User: A loop tryptophan is the most distinctive residue of this site on the cyclophilin TM1367-like domain-containing protein from Pseudomonas. The binder is a 68-residue minibinder.

Target: MLVHISINEVRLLGGASEFNAISRAIRKCQVGAVIRLPLEIQRCNYGAFEVRCTTGFAGVGVQGDTVFIAYPESLRRTLPPYFSMPLETQSGSQFFLSAWQMDDLRVLLGDSLTMVLDVGEQR

Starting binder: SIFLLPLEEAKRRVRRYLRNVREREKDPRRAIIYGLNLIVWSKNAGASEEVIEAVERLVEEFIEEVLQ

The predicted pose of the binder on its target:
């Protein structure tokens, strides 16, 4: 899985199985815990994507070579559907997660960030 | 989740979402992607069959309008 970051966009490029792994991680991560998912650092300058369940802090950010999502436990059950998809999802399919779409996405993304799930073969 | 609301409330929320897409997304390709996302999300959220069918119908109508 790869991550590309621009001024108002975090683009995740991966297969359906990798996005479903993020969905499962959001559902299972304990409060105060971190689930670390590998990224292809040679291809995107980032080595890990972290799922962080918190007591109240929410956001998307970068720390060194790590890209993370942080979400309060109150969103544990509402966020996973945005990351899930059928294993047969076609290459080239995209899912746009933007703050103005849903209240829970606004909590995660703030006012201006779009996260894109860009489905393809594993790269 | 809006997809677990009663049918008429879920439909109102989906219509509001699609209206917001029409107002914010001028690129028809991106607008269609935002619409199609709803169908997948409704299934992922475990919505009833009747809610999923309503989402599919509303999104199909939306795509036709975008492509005019």
């Amino acid at each position: 899985m790869l991550v590309h970051i621009s001024i108002n966009e975090v683009r995740l490029l991966g297969g359906a199985s990798e996005f479903n792994a993020i969905s499962r991680a959001i559902r299972k991560c304990q409060v105060g815990a971190v689930i670390r998912l590998p990224l292809e650092i040679q291809r995107c300058n980032y080595g890990a994507f972290e799922v962080r369940c918190t007591t109240g802090f929410a956001g998307v950010g970068v720390q060194g070579d790590t890209v993370f999502i942080a979400y309060p436990e109150s969103l544990r059950r509402t966020l996973p559907p945005y990351f899930s998809m059928p294993l047969e999802t076609q290459s080239g399919s995209q899912f746009f997660l933007s703050a103005w779409q849903m209240d829970d996405l606004r909590v995660l993304l703030g006012d201006s960030l779009t996260m894109v799930l860009d489905v393809g073969e594993q790269r | 989740s809006i997809f677990l609301l009663p049918l008429e409330e879920a439909k109102r929320r989906v219509r509001r979402y699609l209206r917001n897409v029409r107002e914010r997304e001028k690129d028809p390709r991106r607008a269609i992607i935002y619409g199609l996302n709803l169908i997948v999300w409704s299934k992922n959220a475990g919505a009833s069959e009747e809610v999923i069918e309503a989402v599919e119908r509303l999104v199909e109508e939306f795509i036709e309008e975008v492509l005019q």

How do they fit together?

Reply: All structures and binding effects here are computed predictions, with no laboratory measurement behind them. The binder's first helix meets target loop residues W100, Q101 and M102. Its second helix runs along the target strand at Q94 to F96 and reaches P81, Y82 and S84.

User: Imagine a candidate with R30V and Y34L. Both original residues rest on target F96, and Y34 also touches W100 and Q101 and hydrogen-bonds to S98. How would affinity compare?

Reply: Predicted affinity is lower. V30 only grazes F96, while L34 keeps F96 and W100 but loses Q101 and S98. Either loss could be responsible.

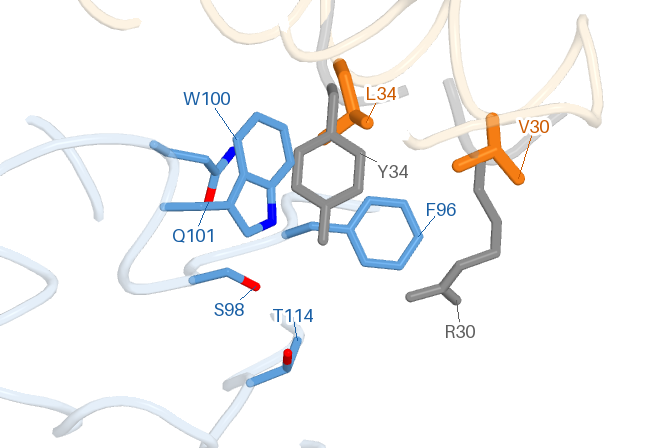
R30V and Y34L near target F96, S98, W100 and Q101, with old side chains gray, new ones orange and target residues blue. Each close-up shows one of several predicted models, with close polar atoms joined by dashes; the text counts only contacts that most of the models share.

User: What happens to binding with F3W? Binder F3, in the N-terminal loop, just brushes target M102.

Reply: Predicted binding deteriorates sharply. W3 also just brushes M102, and binder W41 gains contact with target L97. These contacts do not explain the drop.

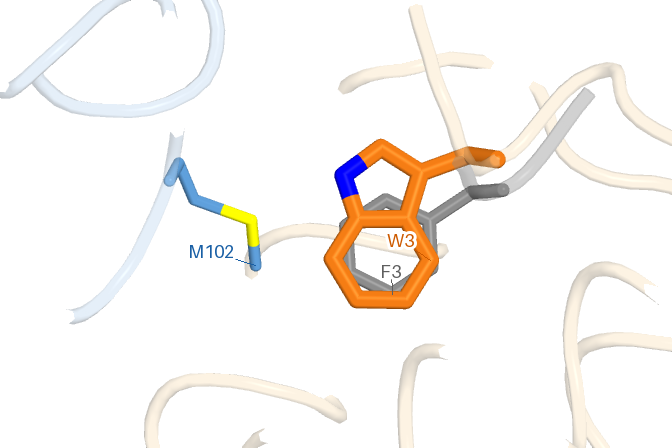
F3W beside target M102.

User: Binder Y17, in the first helix, lies against target Q101 and M102 and hydrogen-bonds to Q101. Does Y17K reduce affinity?

Reply: Yes, greatly, in the prediction. K17 bonds to the Q101 backbone and forms a salt bridge with target D103, but leaves M102. Binder I2 and N20 also lose their packing, and Y34 its bond to S98. The ring probably supports the fit in a way a flexible charged chain cannot.

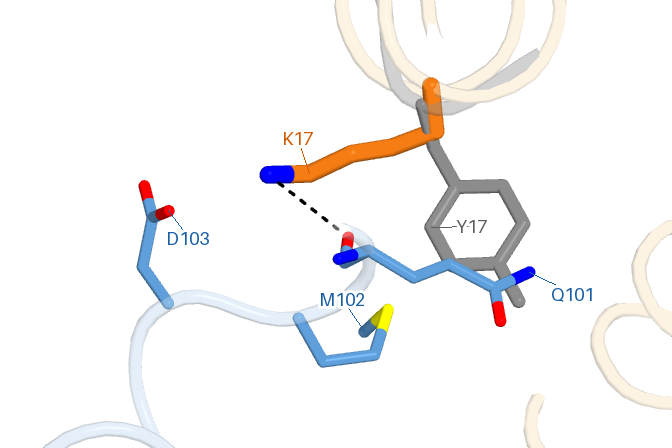
Y17K with target Q101, M102 and D103.

User: Binder W41, in the second helix, contacts target Y82 and M102. How would a version with W41F compare?

Reply: Predicted affinity is comparable, so the starting design remains the current lead. F41 keeps Y82 and trades M102 for F95 and L97. A smaller nonpolar ring apparently suits this hydrophobic patch too.

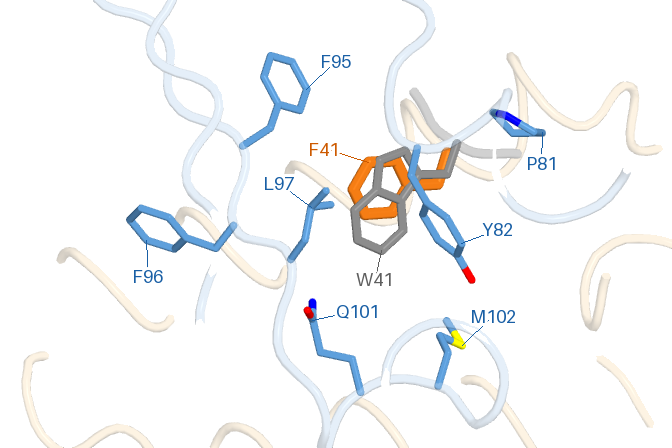
W41F among target Y82, F95, L97 and M102.

User: What happens when that tryptophan, against Y82 and M102, takes the mutation W41Y?

Reply: Modelled binding deteriorates severely. Y41 keeps Y82 and bonds to the target's F96 backbone, but lacks phenylalanine's packing on F95 and L97. Satisfying the hydroxyl may pull the ring out of a good nonpolar fit.

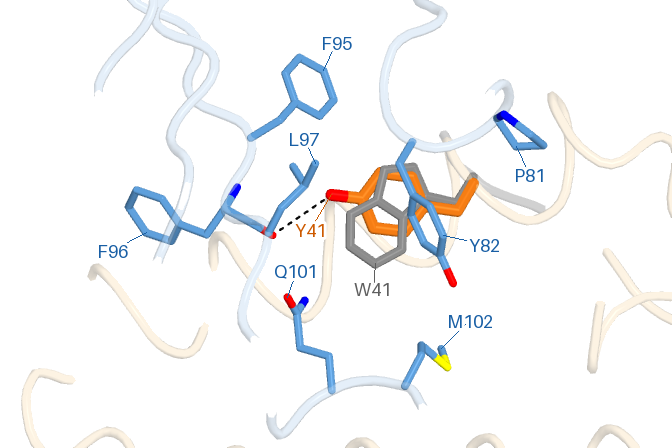
W41Y among target Y82, F95, F96 and L97.

User: Binder V21 touches target W100, and N44 nestles against P81 and S84, hydrogen-bonding to their backbones. Do V21L and N44Q reduce affinity?

Reply: Yes, the predicted loss is large, and the binder has no reliable placement. Both side chains grow longer and might crowd the interface, but their effects cannot be separated.

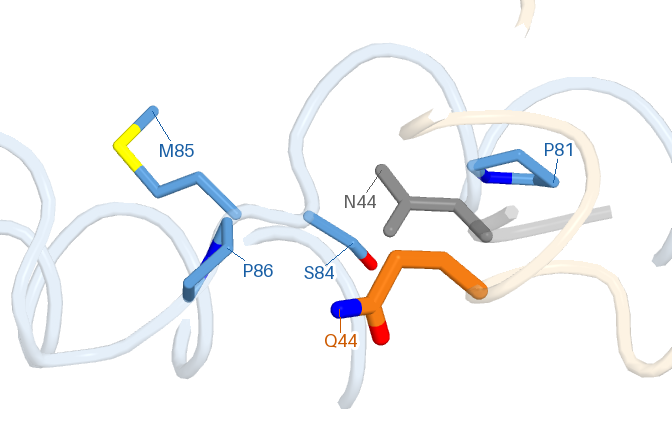
N44Q near target P81, S84 and P86.

User: Imagine Y34F alone, at the tyrosine that touches target F96, W100 and Q101 and bonds to S98. How does it compare?

Reply: Predicted affinity is lower. F34 retains the packing but cannot bond to S98. Since only the hydroxyl is removed, a polar group seems useful on this ring.

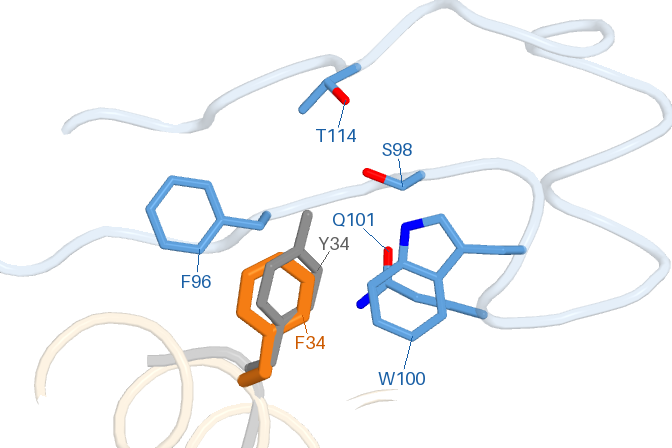
Y34F with target F96, S98, W100 and Q101.

User: What happens with N20Y and N44Y? Binder N20 leans on target W100, and N44 bonds to the P81 and S84 backbones.

Reply: Predicted binding falls steeply, and no dependable pose emerges. A bulky ring may not fit at one or both positions.

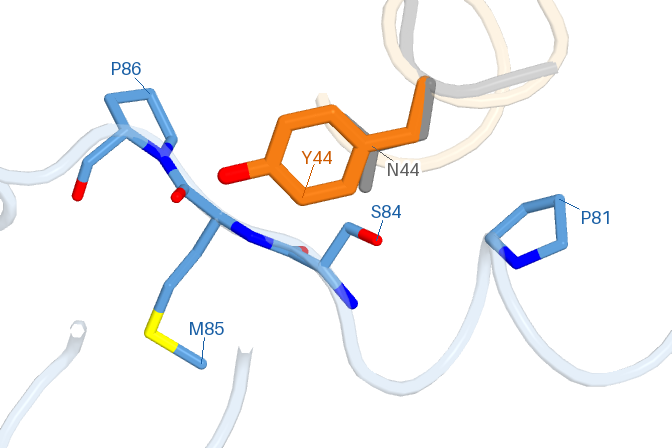
N44Y near target P81 and S84, with the variant laid onto the earlier design's pose.

User: Does N44S reduce affinity, replacing that same backbone-bonding asparagine on its own?

Reply: Yes, it is predicted to. S44 still touches target P81 and bonds to the S84 backbone, but loses the bond to P81, while binder V40 picks up target M85. Asparagine's amide likely spans a gap that serine is too short to bridge.

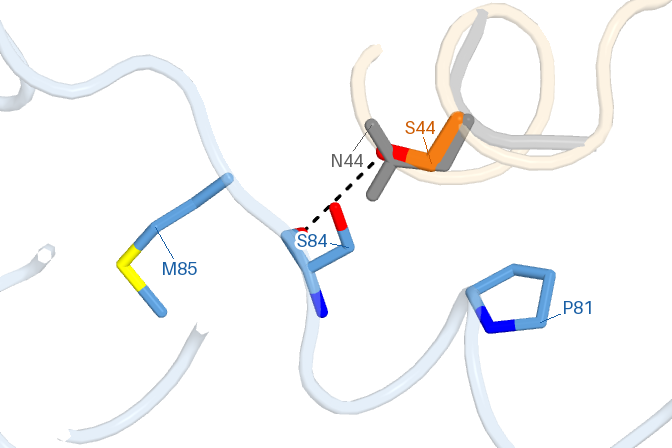
N44S with target P81, S84 and M85.

User: Consider I33T with L36R, in the second helix. I33 rests on target F96, and L36 has no consistent target contact. How would affinity compare?

Reply: Predicted affinity is higher, and this candidate becomes the current lead. T33 touches target Q94 as well as F96, R36 makes no lasting contact, and binder W41 loses M102. Threonine may suit the polar neighbor Q94, or arginine an exposed position, but neither mutation is tested alone.

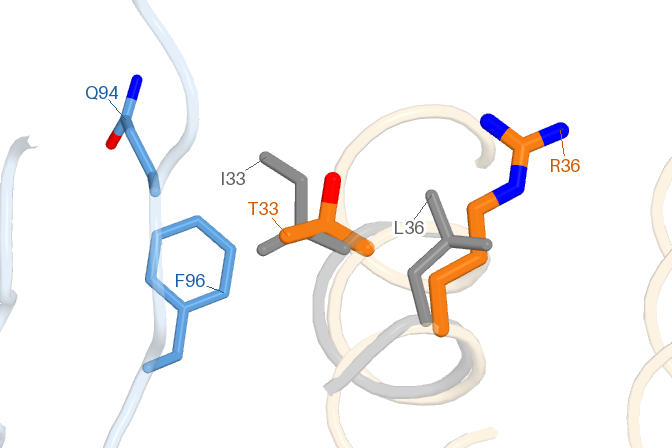
I33T and L36R near target Q94 and F96.

User: What happens when the current lead carries F3W? F3 still only skims target M102.

Reply: Predicted binding improves, so this is now the current lead. W3 settles on M102 and hydrogen-bonds to target Y82, which phenylalanine's side chain cannot do. Binder R13 and R16 form salt bridges with target D103, Y17 switches its hydrogen bond from Q101 to D103, and I2 leaves M102. The same mutation scores far worse in the starting design, so its value seems to depend on the changes at 33 and 36.

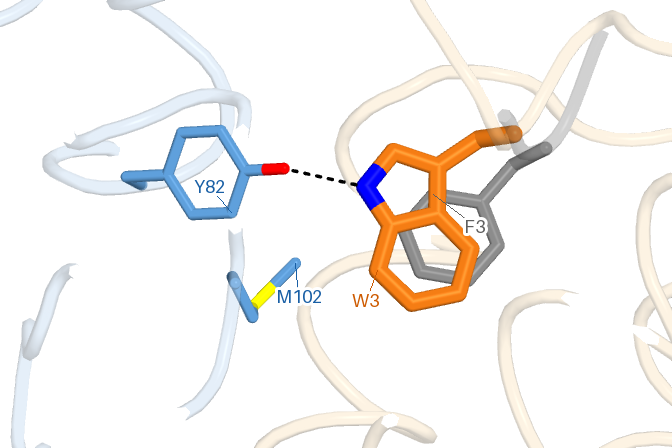
F3W with target Y82 and M102.

User: Binder R24 lies on target W100, and W41 now contacts Y82, F95, F96, L97 and M102. Do R24W and W41V reduce affinity?

Reply: Yes, heavily, according to the prediction, which cannot place the binder with confidence. Valine could leave the hydrophobic patch unfilled, or the new tryptophan could crowd W100.

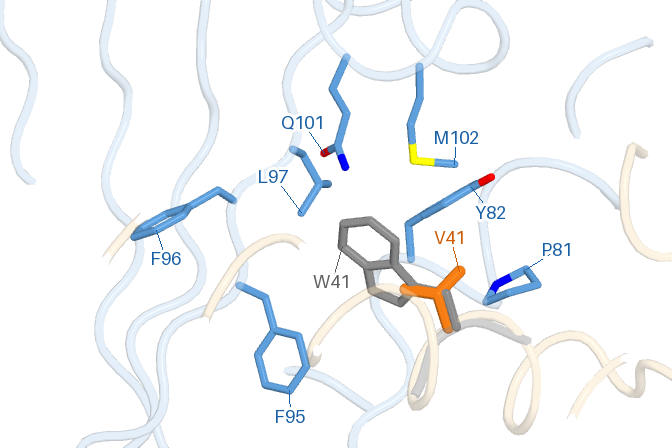
W41V near target Y82, F95, L97 and M102, with the variant laid onto the earlier design's pose.

User: Imagine R24F with Y34A. R24 touches target W100, and Y34 contacts F96, S98, W100 and Q101. How does this candidate compare?

Reply: Predicted affinity is much lower. Neither new residue stays in contact with the target, and binder Y17 loses its bond to D103. Stripping support from W100 at both positions is a plausible cause.

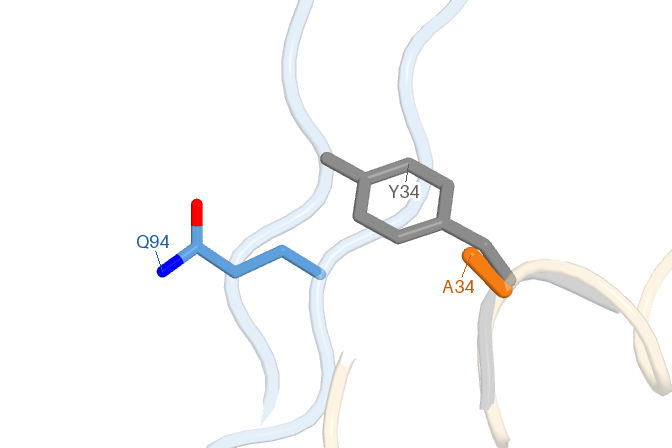
Y34A with target Q94, showing the old binder laid onto the new pose.

User: What happens with R30K? Binder R30 rests on target F96, close to the like charge of target R11.

Reply: Predicted binding stays about level, and the current lead stands. K30 keeps F96 without the close approach to R11, while binder Y34 exchanges its S98 bond for a backbone bond to Q101. Either long side chain seems able to cover F96.

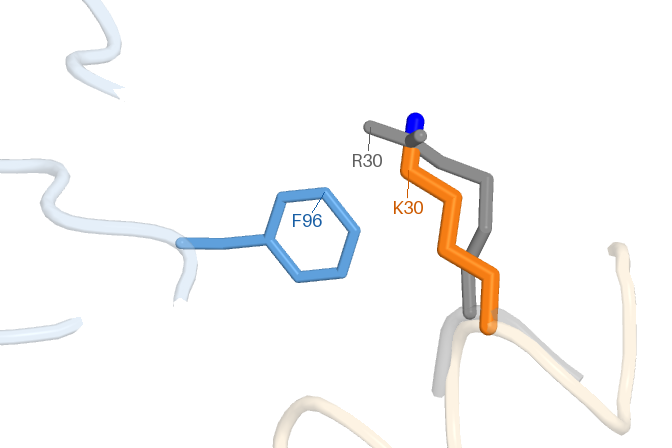
R30K beside target F96.

User: Binder N20 now bonds to the backbone of target W100 as well as touching it, and Y34 spans F96, S98, W100 and Q101. Do N20V and Y34T reduce affinity?

Reply: Yes, by a wide predicted margin. V20 touches W100 and Q101 without the hydrogen bond, and T34 hardly reaches F96. Losing the ring probably contributes, though N20V may share the blame.

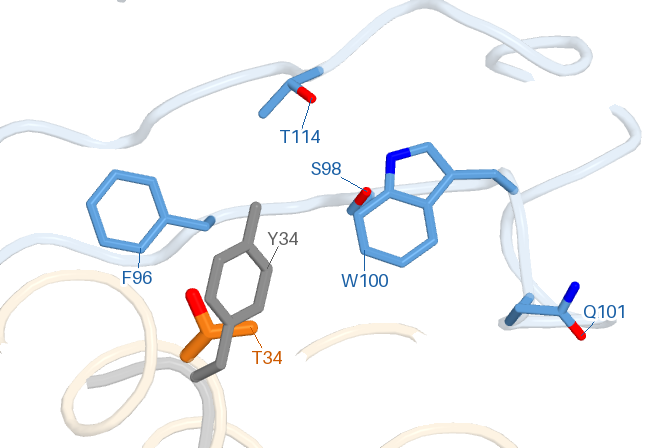
Y34T with target F96, S98, W100 and Q101.

User: How would a version with I2Y compare? Binder I2, in the loop, grazes target D104.

Reply: Predicted affinity is roughly unchanged, and the mutation is not kept. Y2 lies against D104, but binder R13 and Y17 lose their links to D103. The gain and losses may cancel.

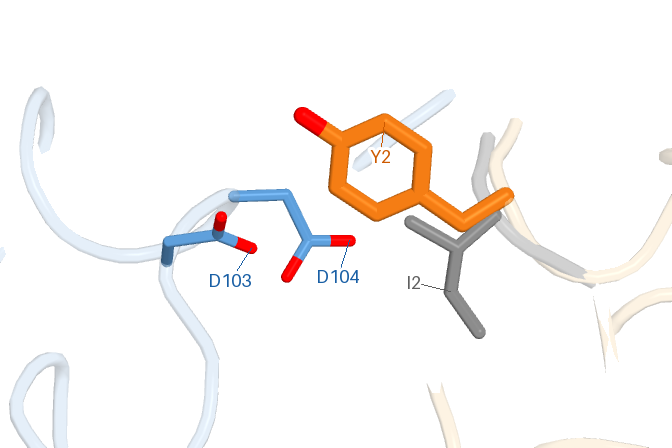
I2Y near target D103 and D104.

User: What happens with Y34H, replacing the ring that touches target F96, W100 and Q101 and bonds to S98?

Reply: Modelled binding holds about steady, so the current lead keeps tyrosine. H34 gives up W100 and S98, but still touches F96 and Q101 and hydrogen-bonds to Q101. Binder I2 also gains contacts with M102 and D104. Histidine offers both a ring and a polar group, which may explain why it fares better than the other replacements here.

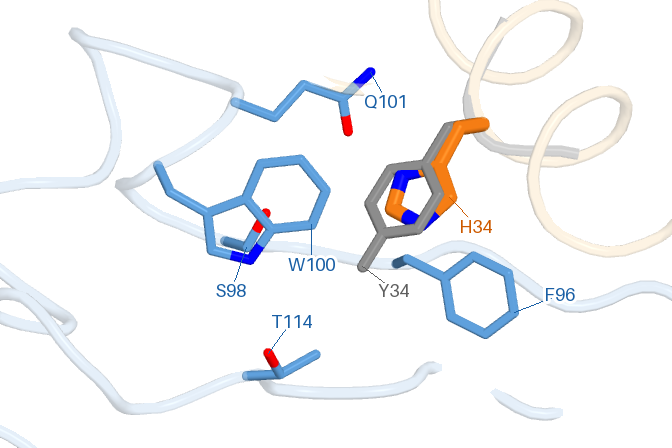
Y34H with target F96, S98, W100 and Q101.

User: Do R24W and W41M reduce affinity? R24 sits on target W100, and W41 in the patch around Y82, F95 and L97.

Reply: Yes, the predicted drop is large, with no trustworthy pose. Methionine may be a poor substitute for a flat ring, but R24W also accompanies W41V and could account for both results.

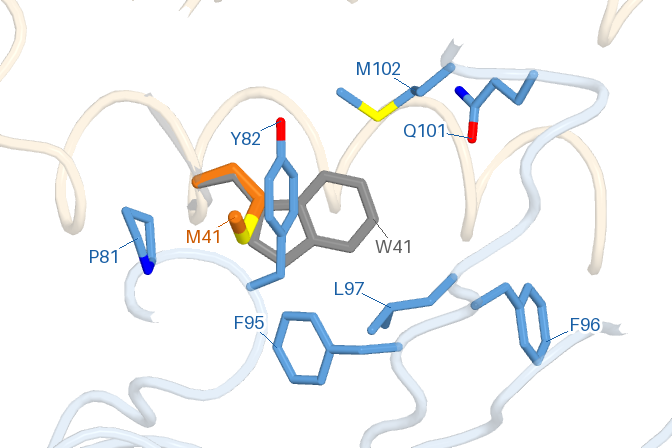
W41M near target Y82, F95, L97 and M102, with the variant laid onto the earlier design's pose.

User: Imagine R24K with A45P. Binder R24 touches target W100, and A45, in the second helix, touches P81. How would affinity compare?

Reply: Predicted affinity is far lower. K24 stays on W100, but P45 loses P81. Binder W3 lets go of Y82 and M102, and R13 of D103. Proline may distort the helix, although the lysine cannot be ruled out.

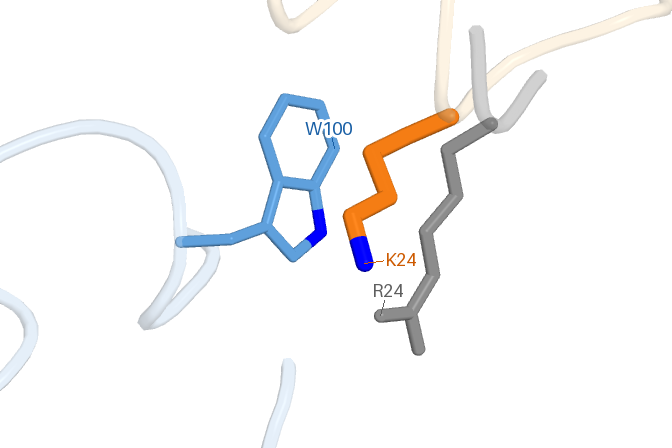
R24K beside target W100.

User: Which design is best overall?

Reply: The one carrying I33T, L36R and F3W. It is predicted to bind far better than the start, with a confidently modelled interface.

Final binder: SIWLLPLEEAKRRVRRYLRNVREREKDPRRAITYGRNLIVWSKNAGASEEVIEAVERLVEEFIEEVLQ

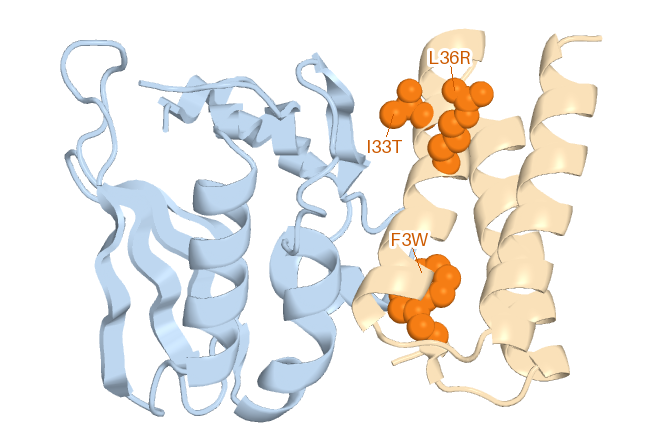
The whole final complex, with the target pale blue, the binder pale orange and side chains that differ from the start as orange spheres.

User: What does this target want from a binder?

Reply: On the second helix, the predictions favor tryptophan or phenylalanine at 41 against the target's Y82, F95 and L97, and a ring with a polar group, tyrosine or histidine, at 34 beside F96 and Q101. Asparagine suits 44, where it bonds to the P81 and S84 backbones. N37 similarly bonds to the backbone of Q94 and F96, though it is never varied. Arginine or lysine serves at 30.

On the first helix, they favor Y17 against Q101 and M102. N20, V21 and R24 surround target W100, though they are only changed alongside other positions, and R13 and R16 pair with target D103. Tryptophan at 3 is favored in the presence of T33 and R36.

They disfavor tyrosine at 41, lysine at 17, serine at 44 and phenylalanine at 34. With less certainty, because the mutations come in pairs, they argue against nonaromatic residues at 34 and 41, larger ones at 44, aromatic ones at 24 and proline at 45.